# Nanobody design against a dinitrogenase iron-molybdenum cofactor biosynthesis protein

Target, from Euryarchaeota: MRIGIPVMDKNGYESIIGQHFGRVPYFAIVDMEKKDISFIDNTSEHFGGMGKPPELLRSNDVEIMLCSALGPKAIQLFESYGIEIFVGASGTVRNTMEQWKNGNLREATDANACKEHRH

Starting nanobody, numbered sequentially along the chain: QVQLVESGGGLVQAGDSLTLSCAASGRTLRLYTVGWFRQHPGKEREFVASIVMFDGSTYYADSVKGRFTISRDDVKNMVYLQMNSLKPEDTAVYYCAAVRALNPNLPEEKYNYWGQGTQVTVSS

Computed backbone of the complex, before any changes:
Amino acid sequence: MRIGIPVMDKNGYESIIGQHFGRVPYFAIVDMEKKDISFIDNTSEHFGGMGKPPELLRSNDVEIMLCSALGPKAIQLFESYGIEIFVGASGTVRNTMEQWKNGNLREATDANACKEHRH
Amino acid sequence: QVQLVESGGGLVQAGDSLTLSCAASGRTLRLYTVGWFRQHPGKEREFVASIVMFDGSTYYADSVKGRFTISRDDVKNMVYLQMNSLKPEDTAVYYCAAVRALNPNLPEEKYNYWGQGTQVTVSS
């Protein structure tokens, strides 16, 4: 099982999460079986973000994305690729993984999508 | 969407062993933590043991350490509680519960899905 997290830098588990998946420079990839972290470049930020990142994540076998917020159209797009979304993440990759493991993030199939992300 | 059904309870003698089963349906428990709780007559429900289905991490209440073992079968979507060296004070209704989390040390209030309970009675 592989988890994707939009990040602003490549600093292992101390990487800072980004606020918008389409505008971050990188995705952190956490492999739960191998217990390792890797990074991929988000080359799609120049194209408005939505049409490329779910495909990129899925080609890296990402099943789950953890992020701060995601709009309704983006939620539907990720779900169409078989990627579950959790929202409410903050801080570092480490903090985000702890929030998720403790059941403190919300699955984005409801009304908790961030309205402040109007992209 | 998870339904939990306990089985394996009954009347036993002090010193006996008993295995409880928790069968889950509706959803695989891969990303869940499953716990056993018990309620003694006239008392509040208390934690017994838990297991993280993904990695097999466990946590035990001090009162059952070394006597009880929690285990899982991922293929059958089952959790078991092996209870050895049973004592009259183990007499309780035993509940299986689940939460979508990967932490065996969560408080009872975090658990969202509950079974109906199975009675265990240990006679002297």
């Amino acid at each position: 099982m592989r988890i994707g997290i939009p990040v602003m830098d490549k600093n292992g588990y101390e990487s800072i999460i980004g606020q918008h998946f389409g505008r971050v420079p990188y995705f952190a990839i956490v492999d739960m079986e191998k217990k390792d972290i890797s990074f991929i470049d988000n080359t799609s930020e120049h194209f408005g973000g939505m049409g490329k990142p779910p495909e990129l994540l899925r080609s890296n076998d990402v099943e789950i994305m953890l992020c701060s917020a995601l709009g309704p159209k983006a939620i539907q797009l990720f779900e169409s690729y078989g990627i579950e979304i959790f929202v409410g993440a903050s801080g570092t990759v480490r903090n985000t993984m702890e929030q998720w493991k403790n059941g403190n993030l919300r699955e984005a199939t409801d009304a908790n999508a961030c309205k402040e992300h109007r992209h | 969407q998870v339904q939990l059904v306990e089985s394996g309870g009954g009347l036993v003698q002090a010193g006996d062993s008993l295995t409880l089963s928790c069968a889950a349906s509706g959803r695989t428990l891969r990303l869940y933590t499953v716990g056993w709780f018990r309620q003694h007559p006239g008392k509040e429900r208390e934690f017994v043991a838990s297991i993280v289905m993904f990695d097999g991490s466990t946590y035990y209440a001090d009162s059952v350490k070394g006597r009880f073992t929690i285990s899982r079968d991922d293929v059958k979507n089952m959790v078991y509680l092996q209870m050895n060296s049973l004592k009259p004070e183990d007499t309780a209704v035993y509940y299986c519960a689940a939460v979508r989390a990967l932490n065996p040390n969560l408080p009872e209030e975090k658990y969202n899905y509950w079974g109906q309970g199975t009675q265990v009675t240990v006679s002297s």

All structures and binding outcomes here are predicted by computation, and none is measured.

## Round 1: L106F

The binder's L106, in CDR3, only grazes target N102. The L106F variant is predicted to show weaker binding than the parent, here the starting design. Phenylalanine packs on N102 and binder L31 gains contact with target I64, but binder K110 loses its hydrogen bond to target N104. The ring may nudge the loop out of place.

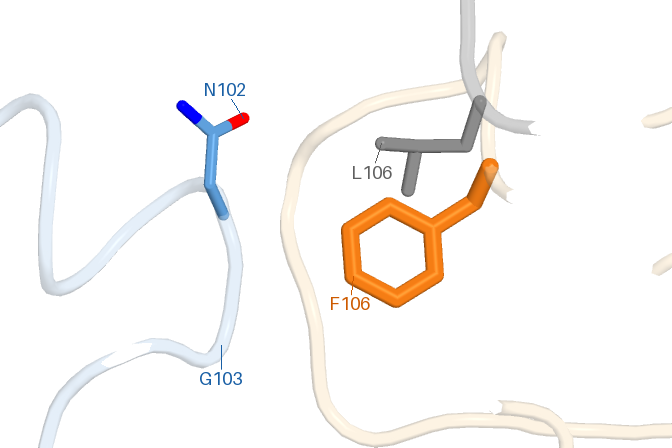
L106F near target N102 and G103, with the old side chain gray, the new one orange and target residues blue. These views use one predicted model apiece and draw its polar contacts as dashes; the text counts only contacts that most of the models share.

## Round 2: R30S+N103D+K110A

In CDR1, R30 packs on target M1 and forms salt bridges with E33 and E63. In CDR3, N103 and K110 hydrogen-bond to target N102 and N104, respectively. Predicted binding after these replacements is sharply reduced, and no reliable complex emerges. Removing two positive charges and adding a negative one plausibly suits this glutamate-rich site poorly, though the three effects cannot be separated.

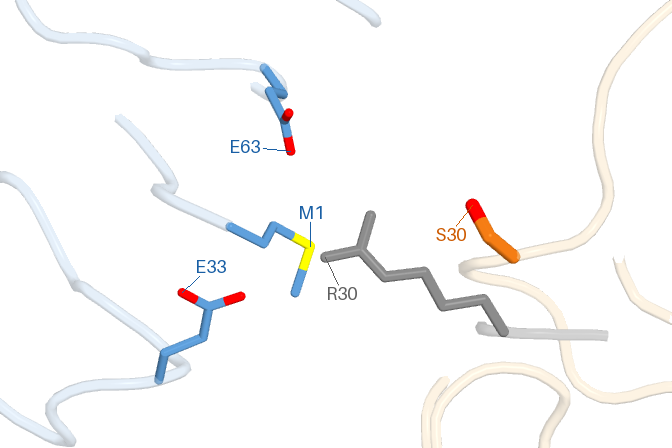
R30S with target M1, E33 and E63.

## Round 3: F54L+R100Y+N103K

F54, in CDR2, rests on target M1 and M32. R100, in CDR3, pairs with target E84 and E107 and lies against F86, while N103 bonds to target N102. Of the two designs, the parent is by far the better predicted binder. The variant has no dependable placement on the target, so it offers no contacts that could single out one replacement.

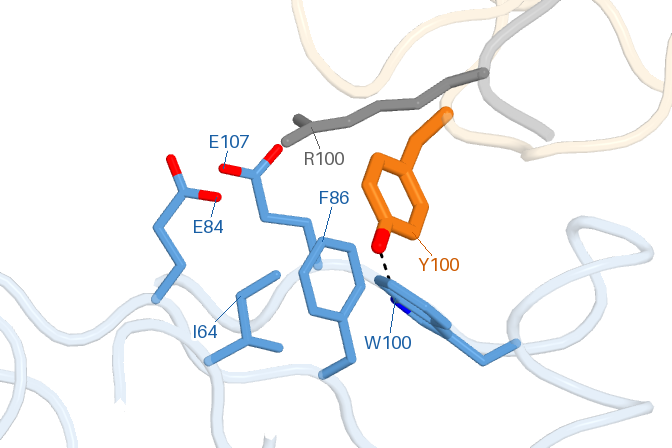
R100Y among target I64, E84, F86, W100 and E107.

## Round 4: A101S

A101, in CDR3, packs against target N102. The A101S variant is expected to show weaker binding than the parent. Serine hydrogen-bonds to the backbone of target K101, but the bond from binder K110 to target N104 disappears. Even a hydroxyl may be enough to shift the loop here.

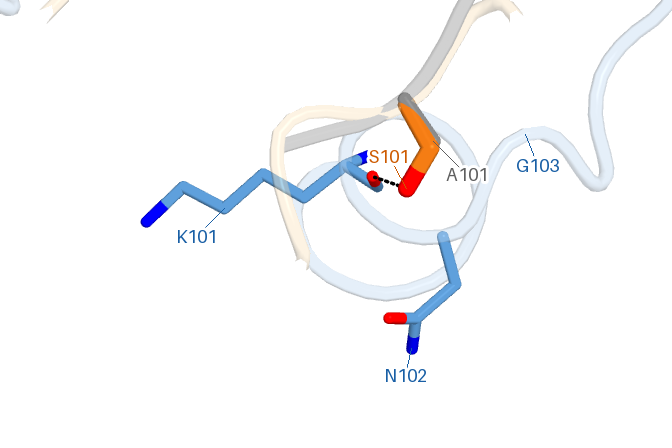
A101S beside target K101, N102 and G103.

## Round 5: R100I

The binder's R100 holds salt bridges to target E84 and E107 and touches F86. With isoleucine in its place, predicted binding improves, and R100I becomes the parent.

I100 packs on target F86, W100, R106 and E107. Binder Q1 and V2 now reach target E107, and binder R27 pairs with target E79, while N103 loses its bond to target N102. A compact hydrophobic side chain probably suits this partly aromatic surface better than arginine, whose charge is costly to shield from water.

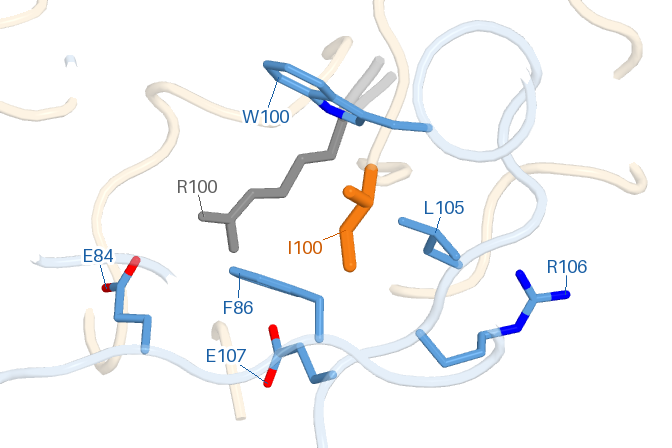
R100I with target E84, F86, W100, R106 and E107.

## Round 6: T28S

T28, in CDR1, hydrogen-bonds through its backbone to target E84. Between the parent and T28S, the prediction favors neither, so the parent stays. S28 only brushes E84, and binder Q1 leaves target E107. The threonine methyl group appears to contribute little.

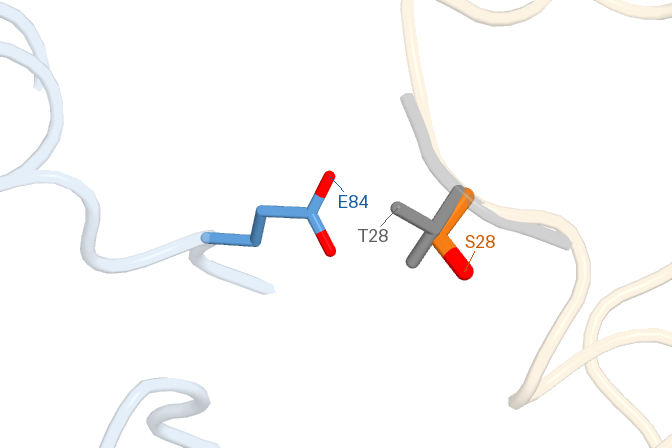
T28S next to target E84.

## Round 7: N112D

N112, in CDR3, packs against target R106 and hydrogen-bonds to it. The N112D variant is predicted to bind on par with the parent, which is kept. Aspartate forms a salt bridge with R106, and binder Y113 gains a hydrogen bond to target E107. However, binder Q1 and V2 lose E107, and R30 loses target E63, so gains and losses may cancel.

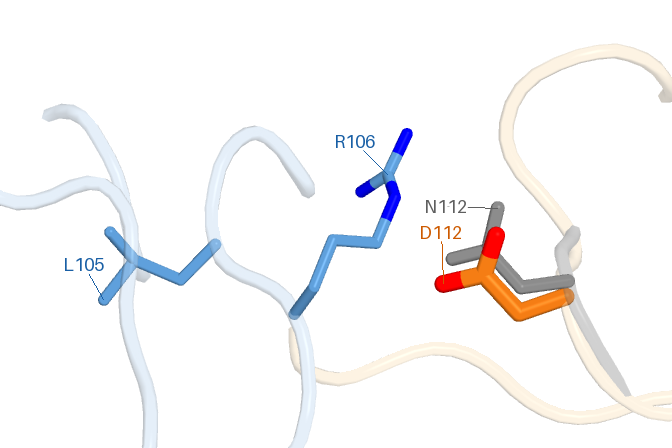
N112D beside target L105 and R106.

## Round 8: L31K

L31, in CDR1, packs on target M1, I64, F86 and W100, and its backbone bonds to W100. Modelled binding after L31K is reduced. Lysine keeps M1 and I64 and pairs with target E84, but loses both aromatic residues and the backbone bond. Binder R27 also switches from target E79 to E84. A charge beside this hydrophobic patch likely costs more than the new salt bridge returns.

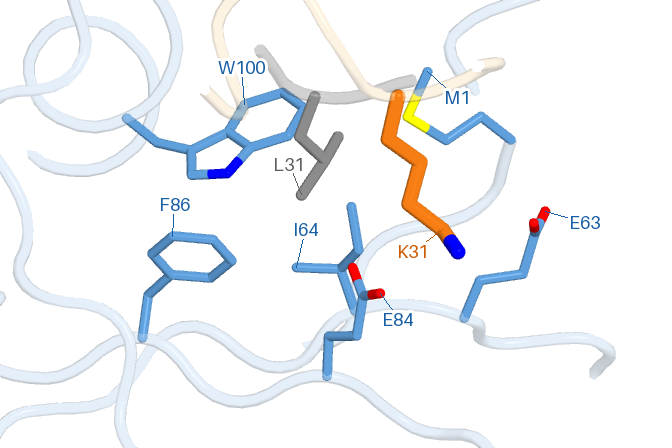
L31K with target M1, I64, E84, F86 and W100.

## Round 9: T28V+I100Q+N112Y

In the parent, the T28 backbone bonds to target E84, I100 packs on target F86, W100, R106 and E107, and N112 bonds to R106. The parent is the better predicted binder of the two. Neither V28 nor Y112 holds a lasting contact. Q100 keeps F86 and W100 and hydrogen-bonds to the latter, but gives up R106 and E107. Losing the grip on that target loop may matter, although no replacement is tested alone.

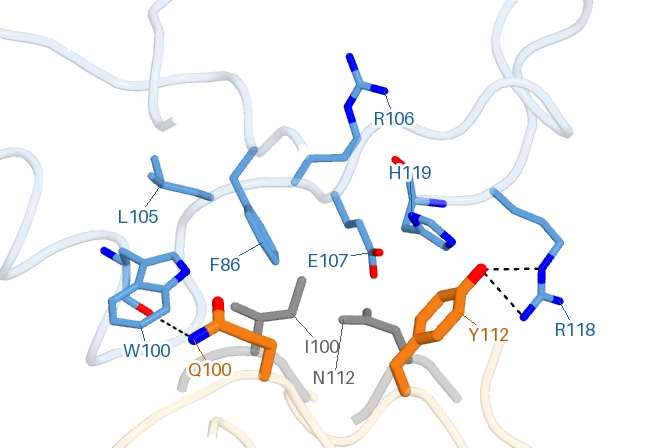
I100Q and N112Y with target F86, W100, R106 and E107.

## Round 10: K110R

The binder's K110 hydrogen-bonds to target N104. The K110R variant is expected to show weaker binding than the parent. Arginine keeps that bond and adds one to the backbone of target N102, so the contacts do not account for the decline.

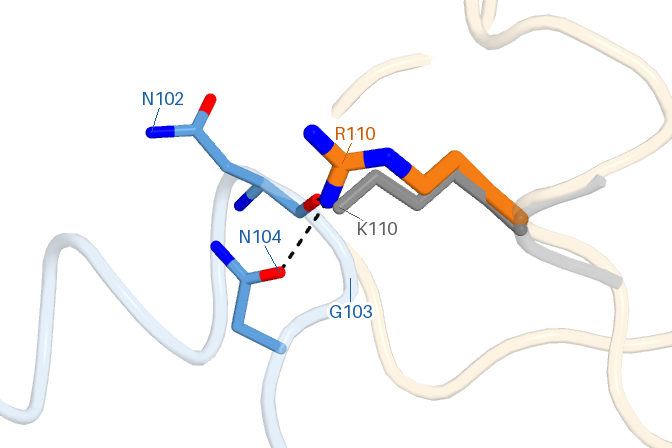
K110R near target N102, G103 and N104.

## Round 11: A101M+N103A+Y113F

All three positions belong to CDR3. A101 now lightly touches target W100, K101 and G103, N103 shares a backbone hydrogen bond with target K101, and Y113 lies against target E107. Predicted binding falls steeply, leaving no credible bound arrangement. Methionine may be too large for the space alanine occupies, but the other replacements could also contribute.

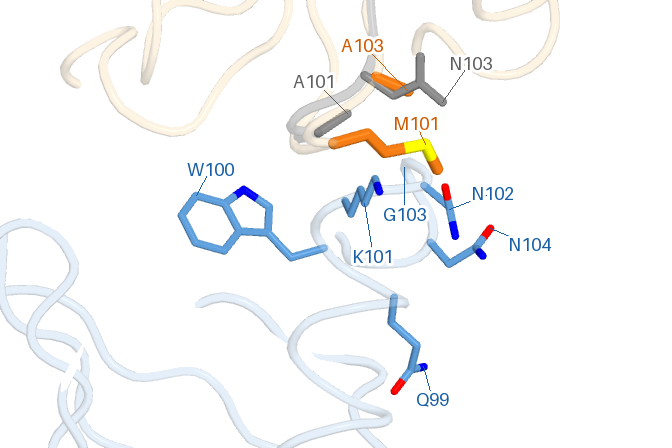
A101M and N103A, laid onto the parent's pose, beside target residues Q99 to N104.

## Round 12: A101L

This round changes only A101, whose methyl group skims target W100, K101 and G103. Of parent and variant, the parent is predicted to bind much better, and the variant cannot be placed with confidence. Together with the serine and methionine results, this suggests that CDR3 runs too close to the target here for anything much larger than alanine.

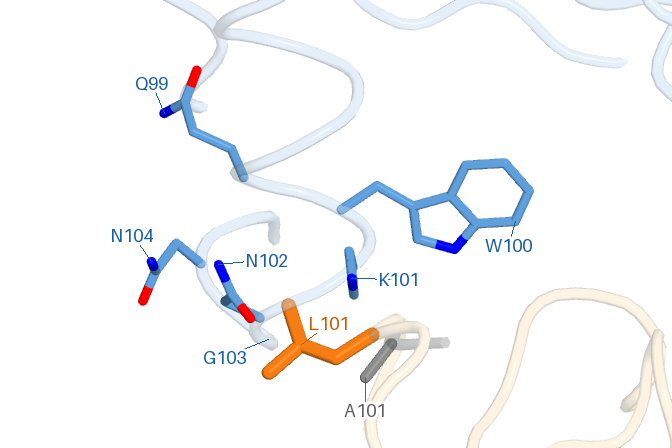
A101L, laid onto the parent's pose, near target W100, K101, N102 and G103.

## Round 13: R30Y

The binder's R30 packs on target M1 and I64 and pairs with E63. The R30Y variant is predicted to show weaker binding than the parent. Of those partners, tyrosine keeps only M1. Elsewhere, binder Q1 and V2 lose target E107, and R27 trades target E79 for E84. Arginine likely fits better because its stem can pack while its charged tip reaches the glutamates.

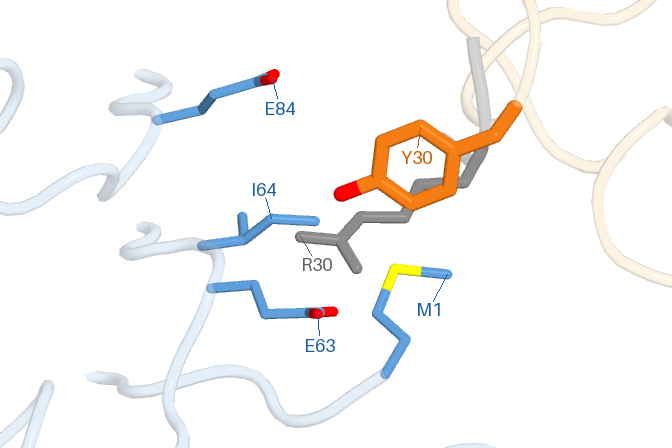
R30Y with target M1, E63, I64 and E84.

## Round 14: T28S+L31M+Y32F

In CDR1, the T28 backbone bonds to target E84, and L31 covers target M1, I64, F86 and W100. Y32 packs on target F86 and E107 and hydrogen-bonds to E107. Predicted binding improves, and this variant becomes the parent, keeping R100I.

M31 packs on I64, F86 and W100, while S28 and F32 make no persistent contact. Binder R30 and F54 gain target E33. R27 moves from target E79 to E84, and Q1 and V2 lose E107, but those shifts also occur in variants predicted to be weaker, so the contacts give no clear explanation. T28S is neutral alone, which points tentatively to position 31, position 32 or the combination.

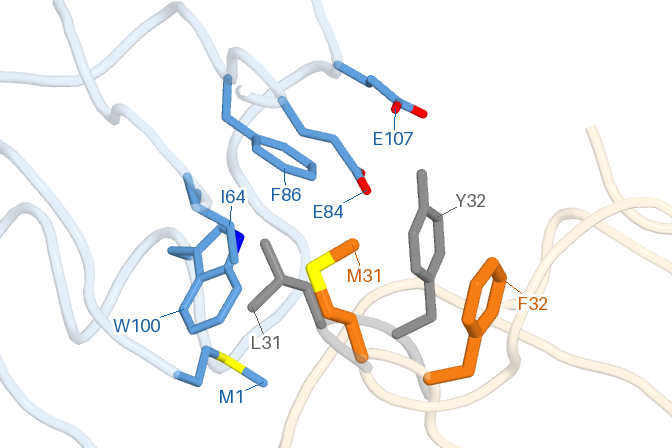
L31M and Y32F with target M1, I64, F86, W100 and E107.

## Round 15: M31G

The binder's M31 lies against target I64, F86 and W100. The M31G variant is the better predicted binder of the two and replaces the parent. Glycine gives up the side-chain packing, but its backbone hydrogen-bonds to W100. Binder R27 regains target E79 and packs on E84 and E107, while N103 loses a bond to target N102. Without a side chain here, CDR1 can probably settle more favorably against the target.

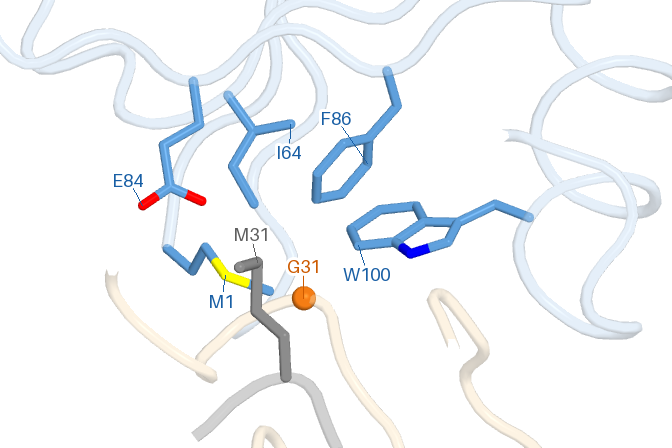
M31G with target I64, E84, F86 and W100.

## The resulting design

The best design overall carries T28S, L31G, Y32F and R100I. It is predicted to bind far better than the start, with a confidently modelled interface.

Its sequence: QVQLVESGGGLVQAGDSLTLSCAASGRSLRGFTVGWFRQHPGKEREFVASIVMFDGSTYYADSVKGRFTISRDDVKNMVYLQMNSLKPEDTAVYYCAAVIALNPNLPEEKYNYWGQGTQVTVSS

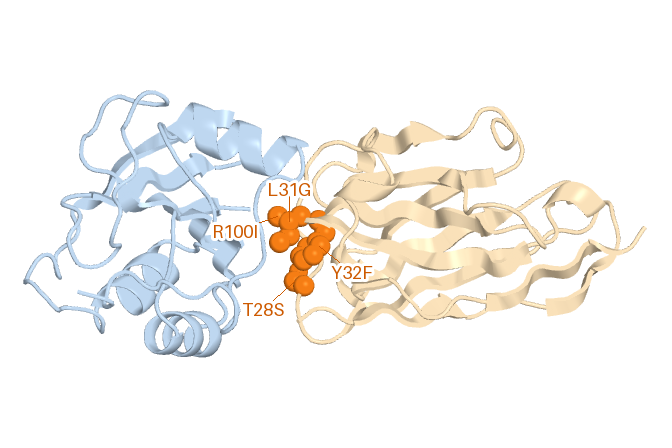
The whole final complex, with the target pale blue, the binder pale orange and side chains that differ from the start as orange spheres.

## What the target wants

The predictions favor a hydrophobic center with polar contacts around it. Target F86 takes a compact nonpolar residue at binder position 100, where isoleucine outperforms arginine, with F32 alongside. Binder F54 covers target M1 and M32. At the acidic rim, binder R30 pairs with target E33 and E63, and R27 with E79 and E107, although R27 is never varied.

Backbone contacts also carry the modelled interface. Binder S28 bonds to target E84, G31 to W100, and both L102 and N103 to K101. Glycine is favored at binder position 31 and alanine at 101, with lysine at 110 reaching target N104.

The predictions disfavor bulk or a hydroxyl at binder position 101, lysine at 31, tyrosine at 30, phenylalanine at 106 and arginine at 110. An added salt bridge or hydrogen bond does not by itself promise stronger predicted binding, and a close fit of the loops appears to matter more.